Side-chain swaps in an antibody Fv against a bacterial DUF5678 protein

The target, a DUF5678 domain-containing protein: MKAIDMTPIIKKYPGYFVALSYDRKEVLGKGHTPEEALEEANKKGYKDPILTKIPNENRSYLLCSRLNSHT

The starting antibody Fv: VH: QVQLVESGPEMRKPGESLKISCKTSGYNFNKYWLAWVRQLPGKGLQWMGIILPEFNIKRYHPSVQGHVTMSTDSSLTTAYLQWSSLKASDTGIYYCARIDSGRGQMTGMDSWGQGTLVTVSS VL: DIQLTQSPDSLAVSLGERATINCKSSQSLLNPHVQINDLAWYQHKSGQPPKLLFFWASTRQSGVSDRFSGSGSGTDFTLTIDNLQAEDVALYYCQHTTDLTSNFGQGTKLEIK

Backbone model:
Amino acid sequence: MKAIDMTPIIKKYPGYFVALSYDRKEVLGKGHTPEEALEEANKKGYKDPILTKIPNENRSYLLCSRLNSHT
Amino acid sequence: QVQLVESGPEMRKPGESLKISCKTSGYNFNKYWLAWVRQLPGKGLQWMGIILPEFNIKRYHPSVQGHVTMSTDSSLTTAYLQWSSLKASDTGIYYCARIDSGRGQMTGMDSWGQGTLVTVSS
Amino acid sequence: DIQLTQSPDSLAVSLGERATINCKSSQSLLNPHVQINDLAWYQHKSGQPPKLLFFWASTRQSGVSDRFSGSGSGTDFTLTIDNLQAEDVALYYCQHTTDLTSNFGQGTKLEIK
Repeated sequence: MKAIDMTPIIKKYPGYFVALSYDRKEVLGKGHTPEEALEEANKKGYKDPILTKIPNENRSYLLCSRLNSHT
Repeated sequence: QVQLVESGPEMRKPGESLKISCKTSGYNFNKYWLAWVRQLPGKGLQWMGIILPEFNIKRYHPSVQGHVTMSTDSSLTTAYLQWSSLKASDTGIYYCARIDSGRGQMTGMDSWGQGTLVTVSS
Repeated sequence: DIQLTQSPDSLAVSLGERATINCKSSQSLLNPHVQINDLAWYQHKSGQPPKLLFFWASTRQSGVSDRFSGSGSGTDFTLTIDNLQAEDVALYYCQHTTDLTSNFGQGTKLEIK
């Protein structure tokens, strides 16, 4: 499985739970709880989406960018 | 080698509590839905519910909602099914099973425990 | 709530012949977003846990003999067992996974004639 750039999702949904398509390109649901995110995806016909918590942003982004620049 | 090993046979009287277990190995316990399925005497297979350990998401069949509780302990990679007050009609064989998936959909219960016989009688 | 009705409830088939088991759903099991039928087949022999045979109606589970086949779409599904062997004596169940309550059909008992 190839790595997918999660930056657009991380920027749009900080602190949310999200339900992703299998290819991780589409957000099928979101919520303040994992159950909310899952239910949104289920209503769209996706019974086992990829569930994850999006971190609160900014510190992680800046740190990753600096590390990548020096390597 | 995915394995699910259930706890041994149980004998109880109506009104007693019970907790049975399903110890898993050989896969990432937190990432897969786990099902409980029972077979009552003279009946077919009955789906009881599913649990996703990572987020503690639980879905119960209406016929057992409020009567049983599913739970997990991720440090022990173990799922549990428990009753606070058993009924004679709970007598049966209880299976745990891992649900596999692909393309964002469930496929089926591809790995099963050996079953736990629960007998509830006066 | 989706209901699954299997037919027949039981059947007896001679060794080496073909057994056919039907499963009918009260609603379509075809998921239009992914074009997948949310139906599985299981074999349940006495004294053993159930065994997954097929998922998504026609996809064979690893380790299942090619004498078995699954077919159908929408509301009508078929499990076929060719060249019936003694070890195929079992109960067979269909199951749907299209909503929050996953139900089994009532089961079909297969015996040797």

The site spans a helical face (Pro34, Glu35, Leu38, Glu39, Asn42, Lys44), strand residues including Phe17 and Leu51, and loops bearing Tyr22 and Gly45 to Pro49. Antibody residues are marked HC (heavy chain) or LC (light chain) and numbered sequentially along each chain; unmarked residues are the target's. All structures and outcomes here are computed, and none has been checked by experiment.

1. What follows from HC Asn56→Ser with HC Arg59→Ser? HC Asn56 only grazes Glu35, while HC Arg59 forms a salt bridge with Glu39 and a hydrogen bond to Asn42. The modelled interaction gets much weaker, with no reliable pose. Serine is probably too short to replace arginine's contacts, though the swaps are not separated.

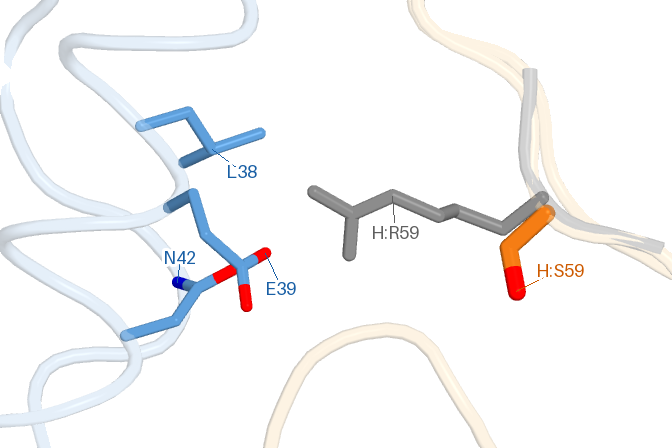
HC Arg59→Ser overlaid on the earlier pose near Leu38, Glu39 and Asn42, with the old side chain gray, the new one orange and target residues blue. Each close-up shows one of several predicted models, with close polar atoms joined by dashes; some don't hold up in repeat predictions, and the text doesn't count them.

2. How do HC Phe55→Trp, HC Arg103→Lys and HC Met106→Ile fare? HC Phe55 rests against Phe17, Pro34 and Leu51; HC Arg103 brushes Tyr22, and HC Met106 brushes Lys47 and Asp48. This variant is predicted to bind better and becomes the current lead. The tryptophan also reaches Thr52, the lysine lies against Tyr22, and the isoleucine against Lys47. Fuller packing plausibly explains the gain, which belongs to the swaps together.

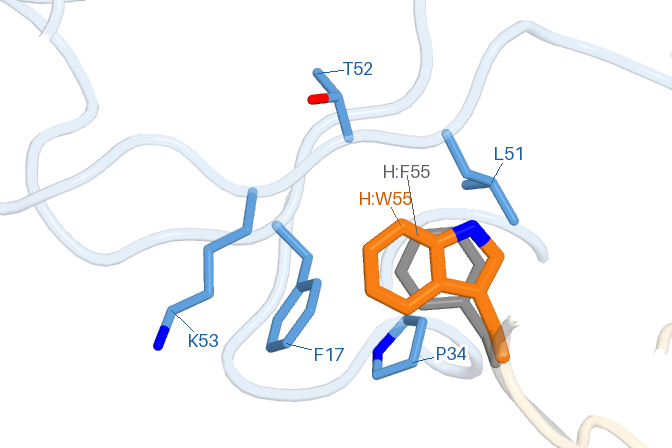
HC Phe55→Trp beside Phe17, Pro34, Leu51 and Thr52.

3. What about HC Ser101→Asp, HC Gln105→Lys and LC Asn31→Thr? HC Ser101 hydrogen-bonds to Asp48, and the other two to the Gly45 backbone. The set is predicted to be strongly deleterious, and no dependable pose emerges. Like charges may be responsible: aspartate would face Asp48, and lysine would sit near Lys47.

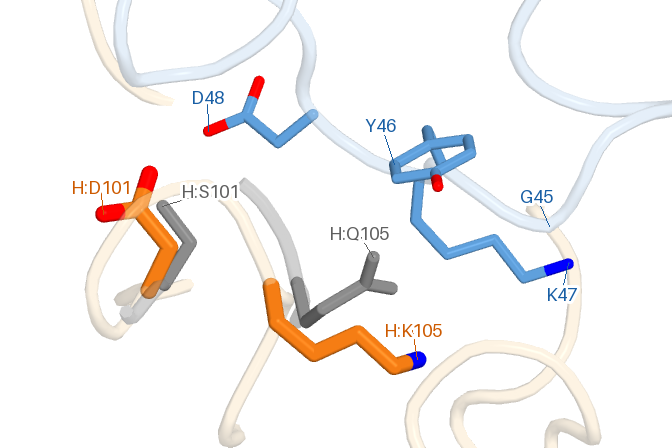
HC Ser101→Asp and HC Gln105→Lys overlaid on the earlier pose beside Gly45 to Asp48.

4. What does LC Ile36→Lys do, where the isoleucine has no lasting contact with the target? It is expected to help, and joins the current lead. The lysine has no lasting contact either. LC His33 regains packing on Tyr46, while HC Lys103 loses Tyr22 and LC Asn31 loses Gly45. These shifts do not explain the gain.

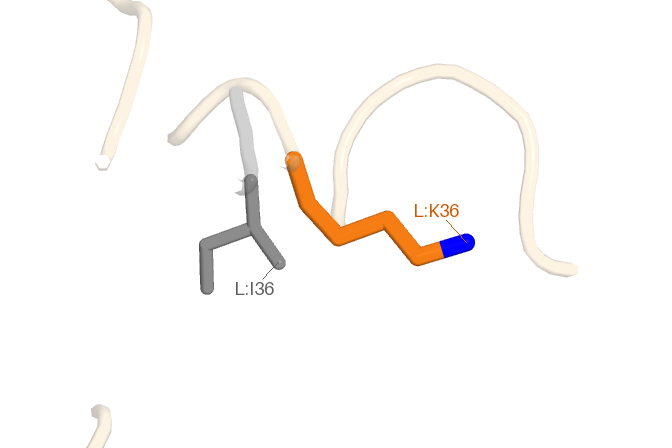
LC Ile36→Lys, with no target residue near enough to draw.

5. And HC Arg59→Tyr alone? In the current lead, the arginine hydrogen-bonds to Asn42. The swap is expected to hurt badly. Tyrosine packs against Leu38 and hydrogen-bonds to Glu39, but gives up Asn42. A flexible, positive side chain probably suits the neighbourhood of Glu35 and Glu39 better than a neutral ring.

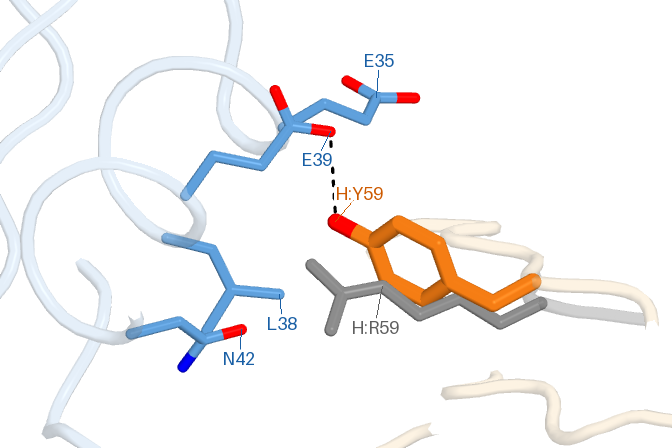
HC Arg59→Tyr beside Glu35, Leu38, Glu39 and Asn42.

6. Where do LC Thr98→Lys and LC Asp99→Thr take us? LC Thr98 by now has no stable contact, and LC Asp99 only skims Lys47. The modelled interaction gets stronger, so both enter the current lead. LC Lys98 hydrogen-bonds to Lys47 through its backbone, while LC Thr99 remains marginal. LC Leu100 now packs on Lys47, HC Lys103 returns to Tyr22, and HC Arg59 recovers its salt bridge with Glu39. The benefit may come from how the loop settles rather than from direct side-chain bonds.

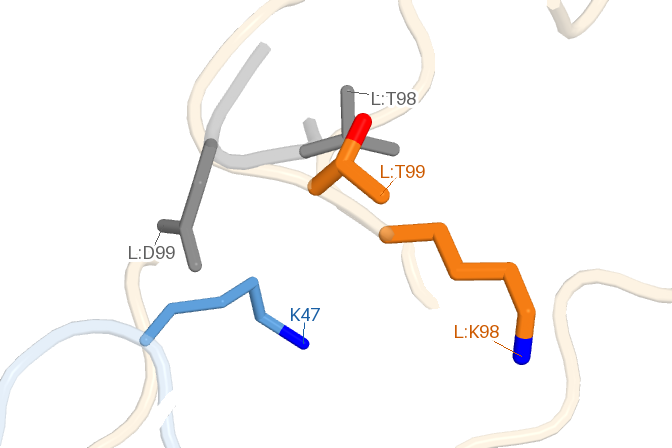
LC Thr98→Lys and LC Asp99→Thr near Lys47, with the old binder overlaid on the new pose.

7. What comes of HC Trp55→Ser with HC Ile106→Val? The tryptophan covers Phe17, Pro34, Leu51 and Thr52, and the isoleucine leans on Lys47. The variant is predicted to bind far worse and cannot be placed with confidence. Both side chains shrink, and serine in particular would likely leave the hydrophobic patch uncovered.

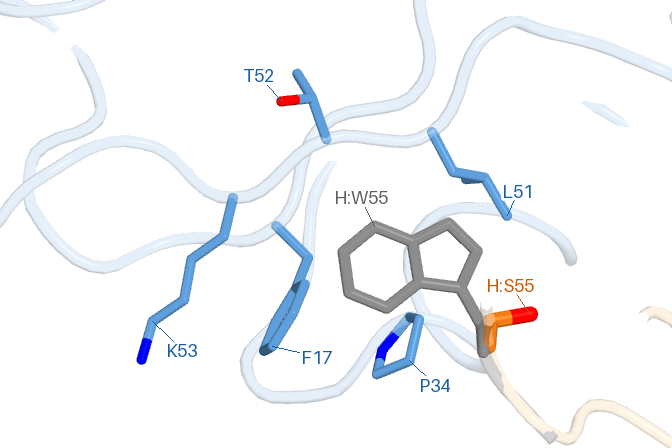
HC Trp55→Ser overlaid on the earlier pose near Phe17, Pro34, Leu51 and Thr52.

8. How does the interface respond to HC Arg59→Phe, LC Asn31→Phe and LC Asp38→Leu? HC Arg59 pairs with Glu39 and LC Asp38 with Lys47, which LC Asn31 just brushes. The modelled interaction gets far weaker, leaving no trustworthy pose. Hydrophobic side chains cannot form those salt bridges, a likely cause.

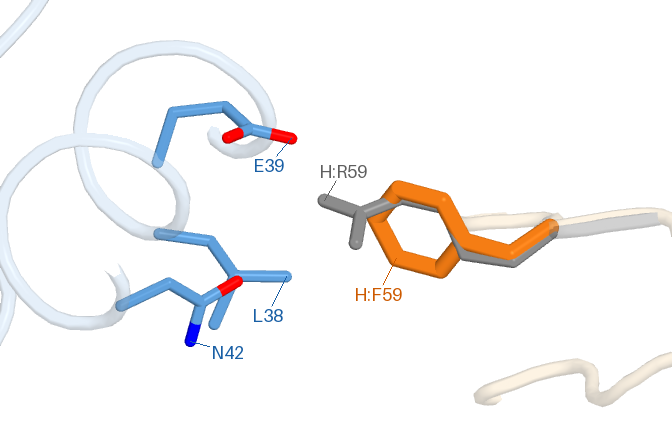
HC Arg59→Phe overlaid on the earlier pose near Leu38, Glu39 and Asn42.

9. What happens with HC Gly104→Ala and LC Lys98→Tyr? The glycine makes backbone-to-backbone hydrogen bonds with Lys47 and Asp48, and the lysine's backbone also bonds to Lys47. The pair is expected to hurt. Alanine keeps the glycine's bonds and adds packing on Tyr46, but tyrosine hardly meets Lys47, and HC Lys103 leaves Tyr22. Those losses may outweigh the added packing.

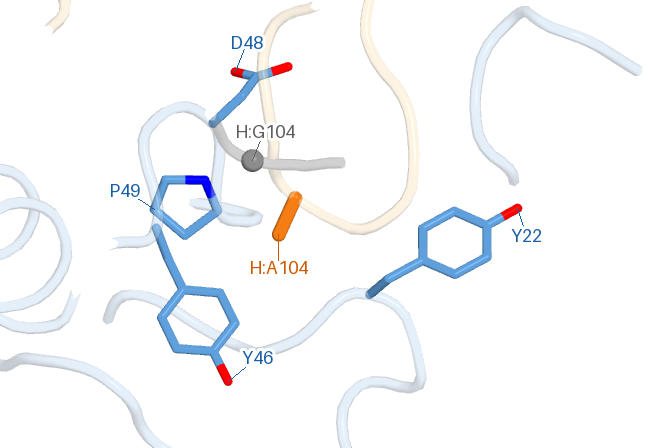
HC Gly104→Ala beside Tyr22, Tyr46, Asp48 and Pro49.

10. What is the effect of LC Asp38→Asn, at the salt bridge with Lys47? It is predicted to be strongly deleterious. Asparagine holds no steady contact, and Lys47 also loses HC Gln105 and LC Leu100. LC His33 loses its hydrogen bond to Tyr46, and new contacts with Lys44 and Gly45 do not compensate. Since asparagine is about the size of aspartate, the negative charge is probably what holds Lys47 in place.

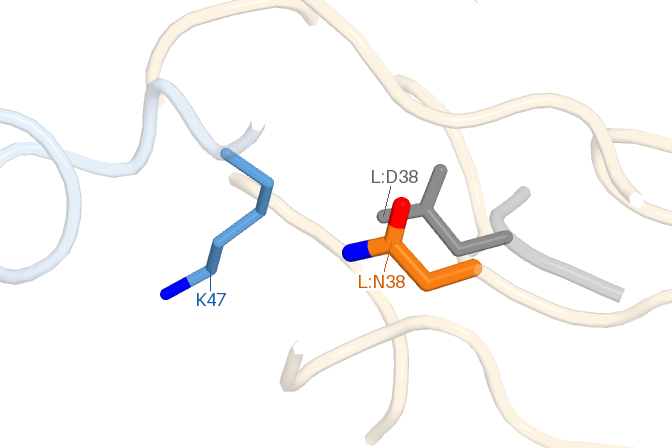
LC Asp38→Asn beside Lys47.

11. What of HC Asn56→Leu with LC Thr99→Asp? The old residues lie at the fringes of Glu35 and Lys47, respectively. The variant is predicted to bind much worse. Both replacements stay marginal; LC Thr97 gains a backbone hydrogen bond to Lys47, while LC Leu100 and HC Lys103 lose their packing. An indirect effect on the loops is possible, but the contacts hardly account for so large a drop.

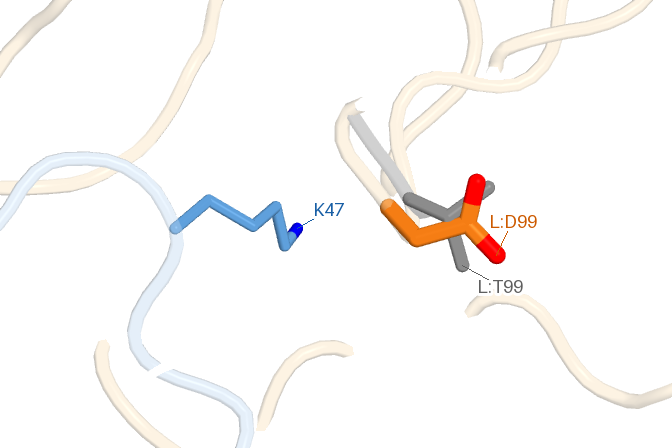
LC Thr99→Asp beside Lys47.

12. How do HC Asn56→Phe, HC Ile57→Val and LC Thr97→Lys play out? HC Ile57 sits against Pro34, Glu35 and Leu38, whereas HC Asn56 merely grazes Glu35 and LC Thr97 grazes Lys47. They are expected to hurt considerably. Phenylalanine finds no steady partner, lysine stays peripheral, and the shorter valine misses Leu38. That gap and a lost hydrogen bond from LC His33 to Tyr46 may contribute, despite new bonds to the Leu51 and Gly45 backbones.

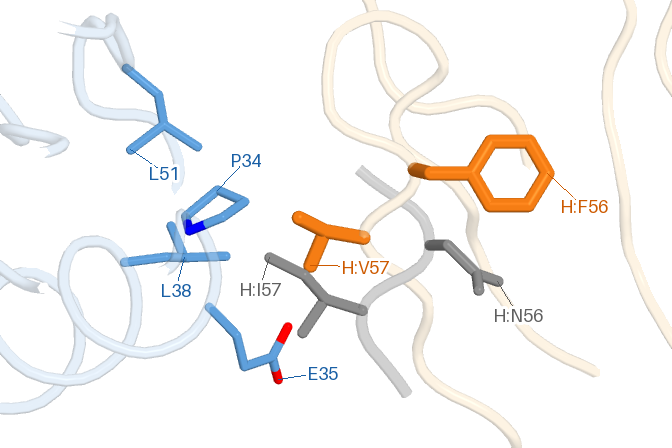
HC Ile57→Val and HC Asn56→Phe beside Pro34, Glu35, Leu38 and Leu51.

13. What if we make HC Trp55→Lys and HC Gln105→Trp? HC Trp55 lies on the patch around Phe17, and HC Gln105 hydrogen-bonds to Lys47 and the Gly45 backbone. The modelled interaction gets much weaker, and the pose is uncertain. A charge on a hydrophobic patch and a bulky ring in a polar niche could each be costly.

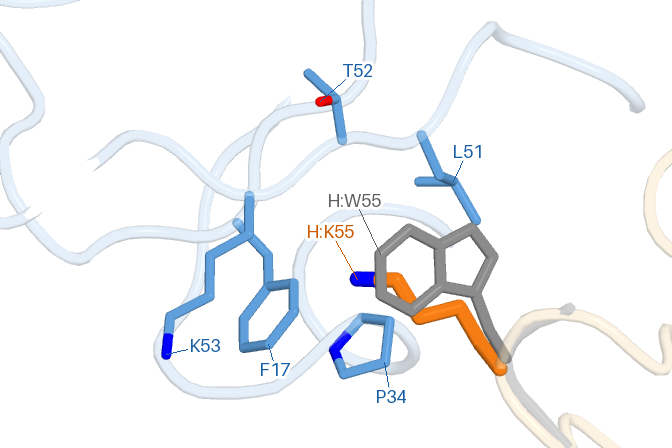
HC Trp55→Lys overlaid on the earlier pose near Phe17, Pro34, Leu51 and Thr52.

14. What results from HC Lys103→Leu, HC Gly104→Ala and LC Asp38→Tyr? The originals supply, in order, packing on Tyr22, backbone bonds to Lys47 and Asp48, and the salt bridge with Lys47. The combination is predicted to be highly deleterious, with no convincing pose. Step 10 suggests that losing the aspartate could be enough.

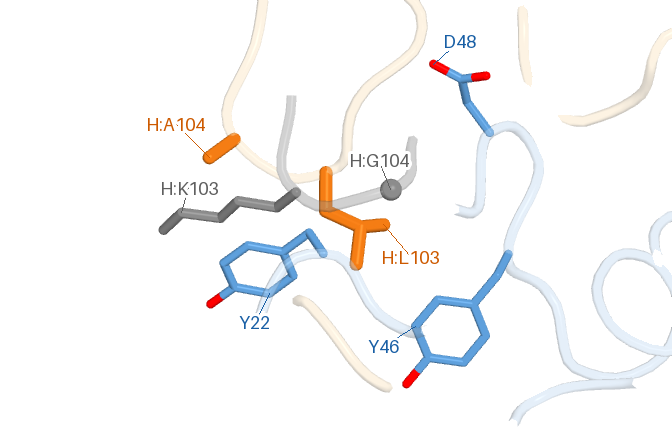
HC Gly104→Ala and HC Lys103→Leu overlaid on the earlier pose near Tyr22, Tyr46 and Asp48.

15. How about HC Trp55→Phe, HC Gly104→His and HC Gln105→Ser? The tryptophan covers the Phe17 patch, while the glycine and glutamine hydrogen-bond along Gly45, Lys47 and Asp48. The variant is predicted to bind far worse. Phenylalanine loses Thr52, and serine scarcely reaches Lys47. Histidine packs against Ser21, Tyr22 and Tyr46 and bonds to the Tyr22 backbone, but forfeits the glycine's backbone pairing, which probably matters more.

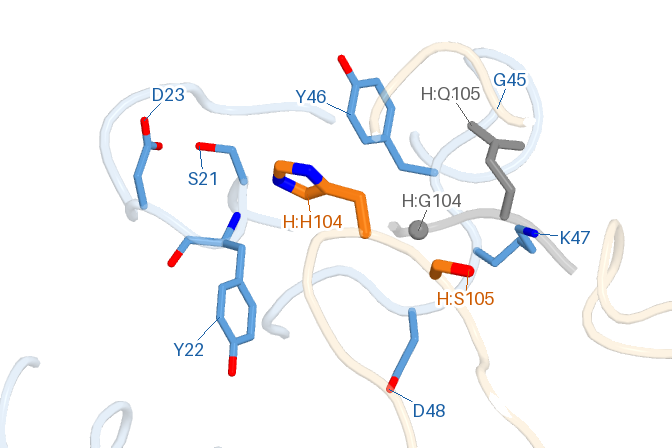
HC Gly104→His and HC Gln105→Ser beside Ser21, Tyr22 and Gly45 to Asp48.

16. What do HC Trp33→Val, LC His33→Val and LC Thr99→Asp bring? HC Trp33 packs on Leu38 and hydrogen-bonds to Asp48. LC His33 lies against Gly45 and Tyr46, bonding to Tyr46 and the Lys44 backbone, and LC Thr99 skims Lys47. The swaps are expected to hurt severely, and no credible pose is found. Valine offers neither ring's broad surface nor its hydrogen bonds, which likely contributes.

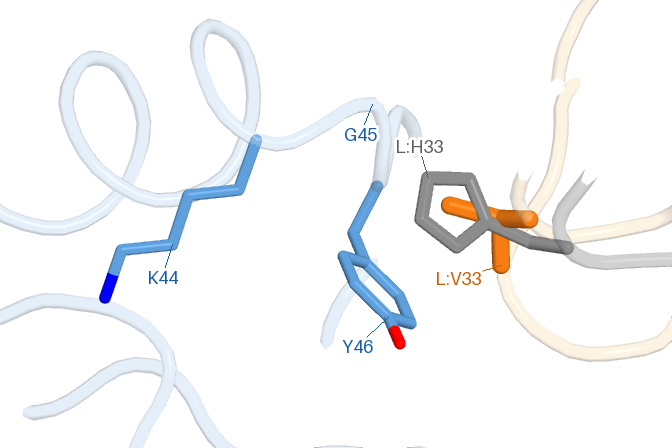
LC His33→Val overlaid on the earlier pose near Lys44, Gly45 and Tyr46.

The best design is the lead from step 6: VH: QVQLVESGPEMRKPGESLKISCKTSGYNFNKYWLAWVRQLPGKGLQWMGIILPEWNIKRYHPSVQGHVTMSTDSSLTTAYLQWSSLKASDTGIYYCARIDSGKGQITGMDSWGQGTLVTVSS VL: DIQLTQSPDSLAVSLGERATINCKSSQSLLNPHVQKNDLAWYQHKSGQPPKLLFFWASTRQSGVSDRFSGSGSGTDFTLTIDNLQAEDVALYYCQHTKTLTSNFGQGTKLEIK

It carries HC Phe55→Trp, HC Arg103→Lys, HC Met106→Ile, LC Ile36→Lys, LC Thr98→Lys and LC Asp99→Thr. Its interface is modelled with confidence, and it is predicted to bind far better than the start.

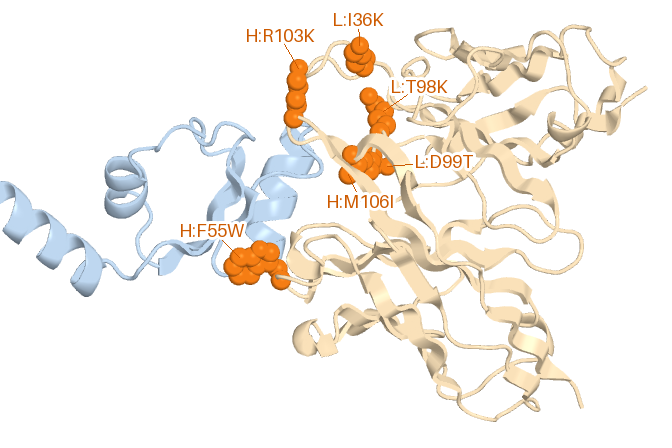
The final complex, with the target pale blue, the binder pale orange and the changed side chains as orange spheres.

So what does this target want? The predictions favor complementary charges: aspartate at LC 38 for Lys47 and arginine at HC 59 for Glu39, the choices best supported by single swaps. They also favor tryptophan at HC 55 over Phe17, Pro34 and Leu51, isoleucine at HC 57 against the helix, and hydrogen-bonding rings at HC Trp33 and LC His33.

Along the Gly45 to Asp48 loop, the favored design uses backbone hydrogen bonds from HC Gly104 and LC Lys98, polar side chains at HC Ser101 and HC Gln105, and packing from HC Ile106 and LC Leu100, with HC Lys103 resting on Tyr22. These preferences rest on grouped swaps or modelled contacts alone, so they are less certain. The predictions argue against neutralizing either salt bridge, shrinking the packing residues, placing like charges beside Lys47 or Asp48, and trading the loop's hydrogen bonds for bulk.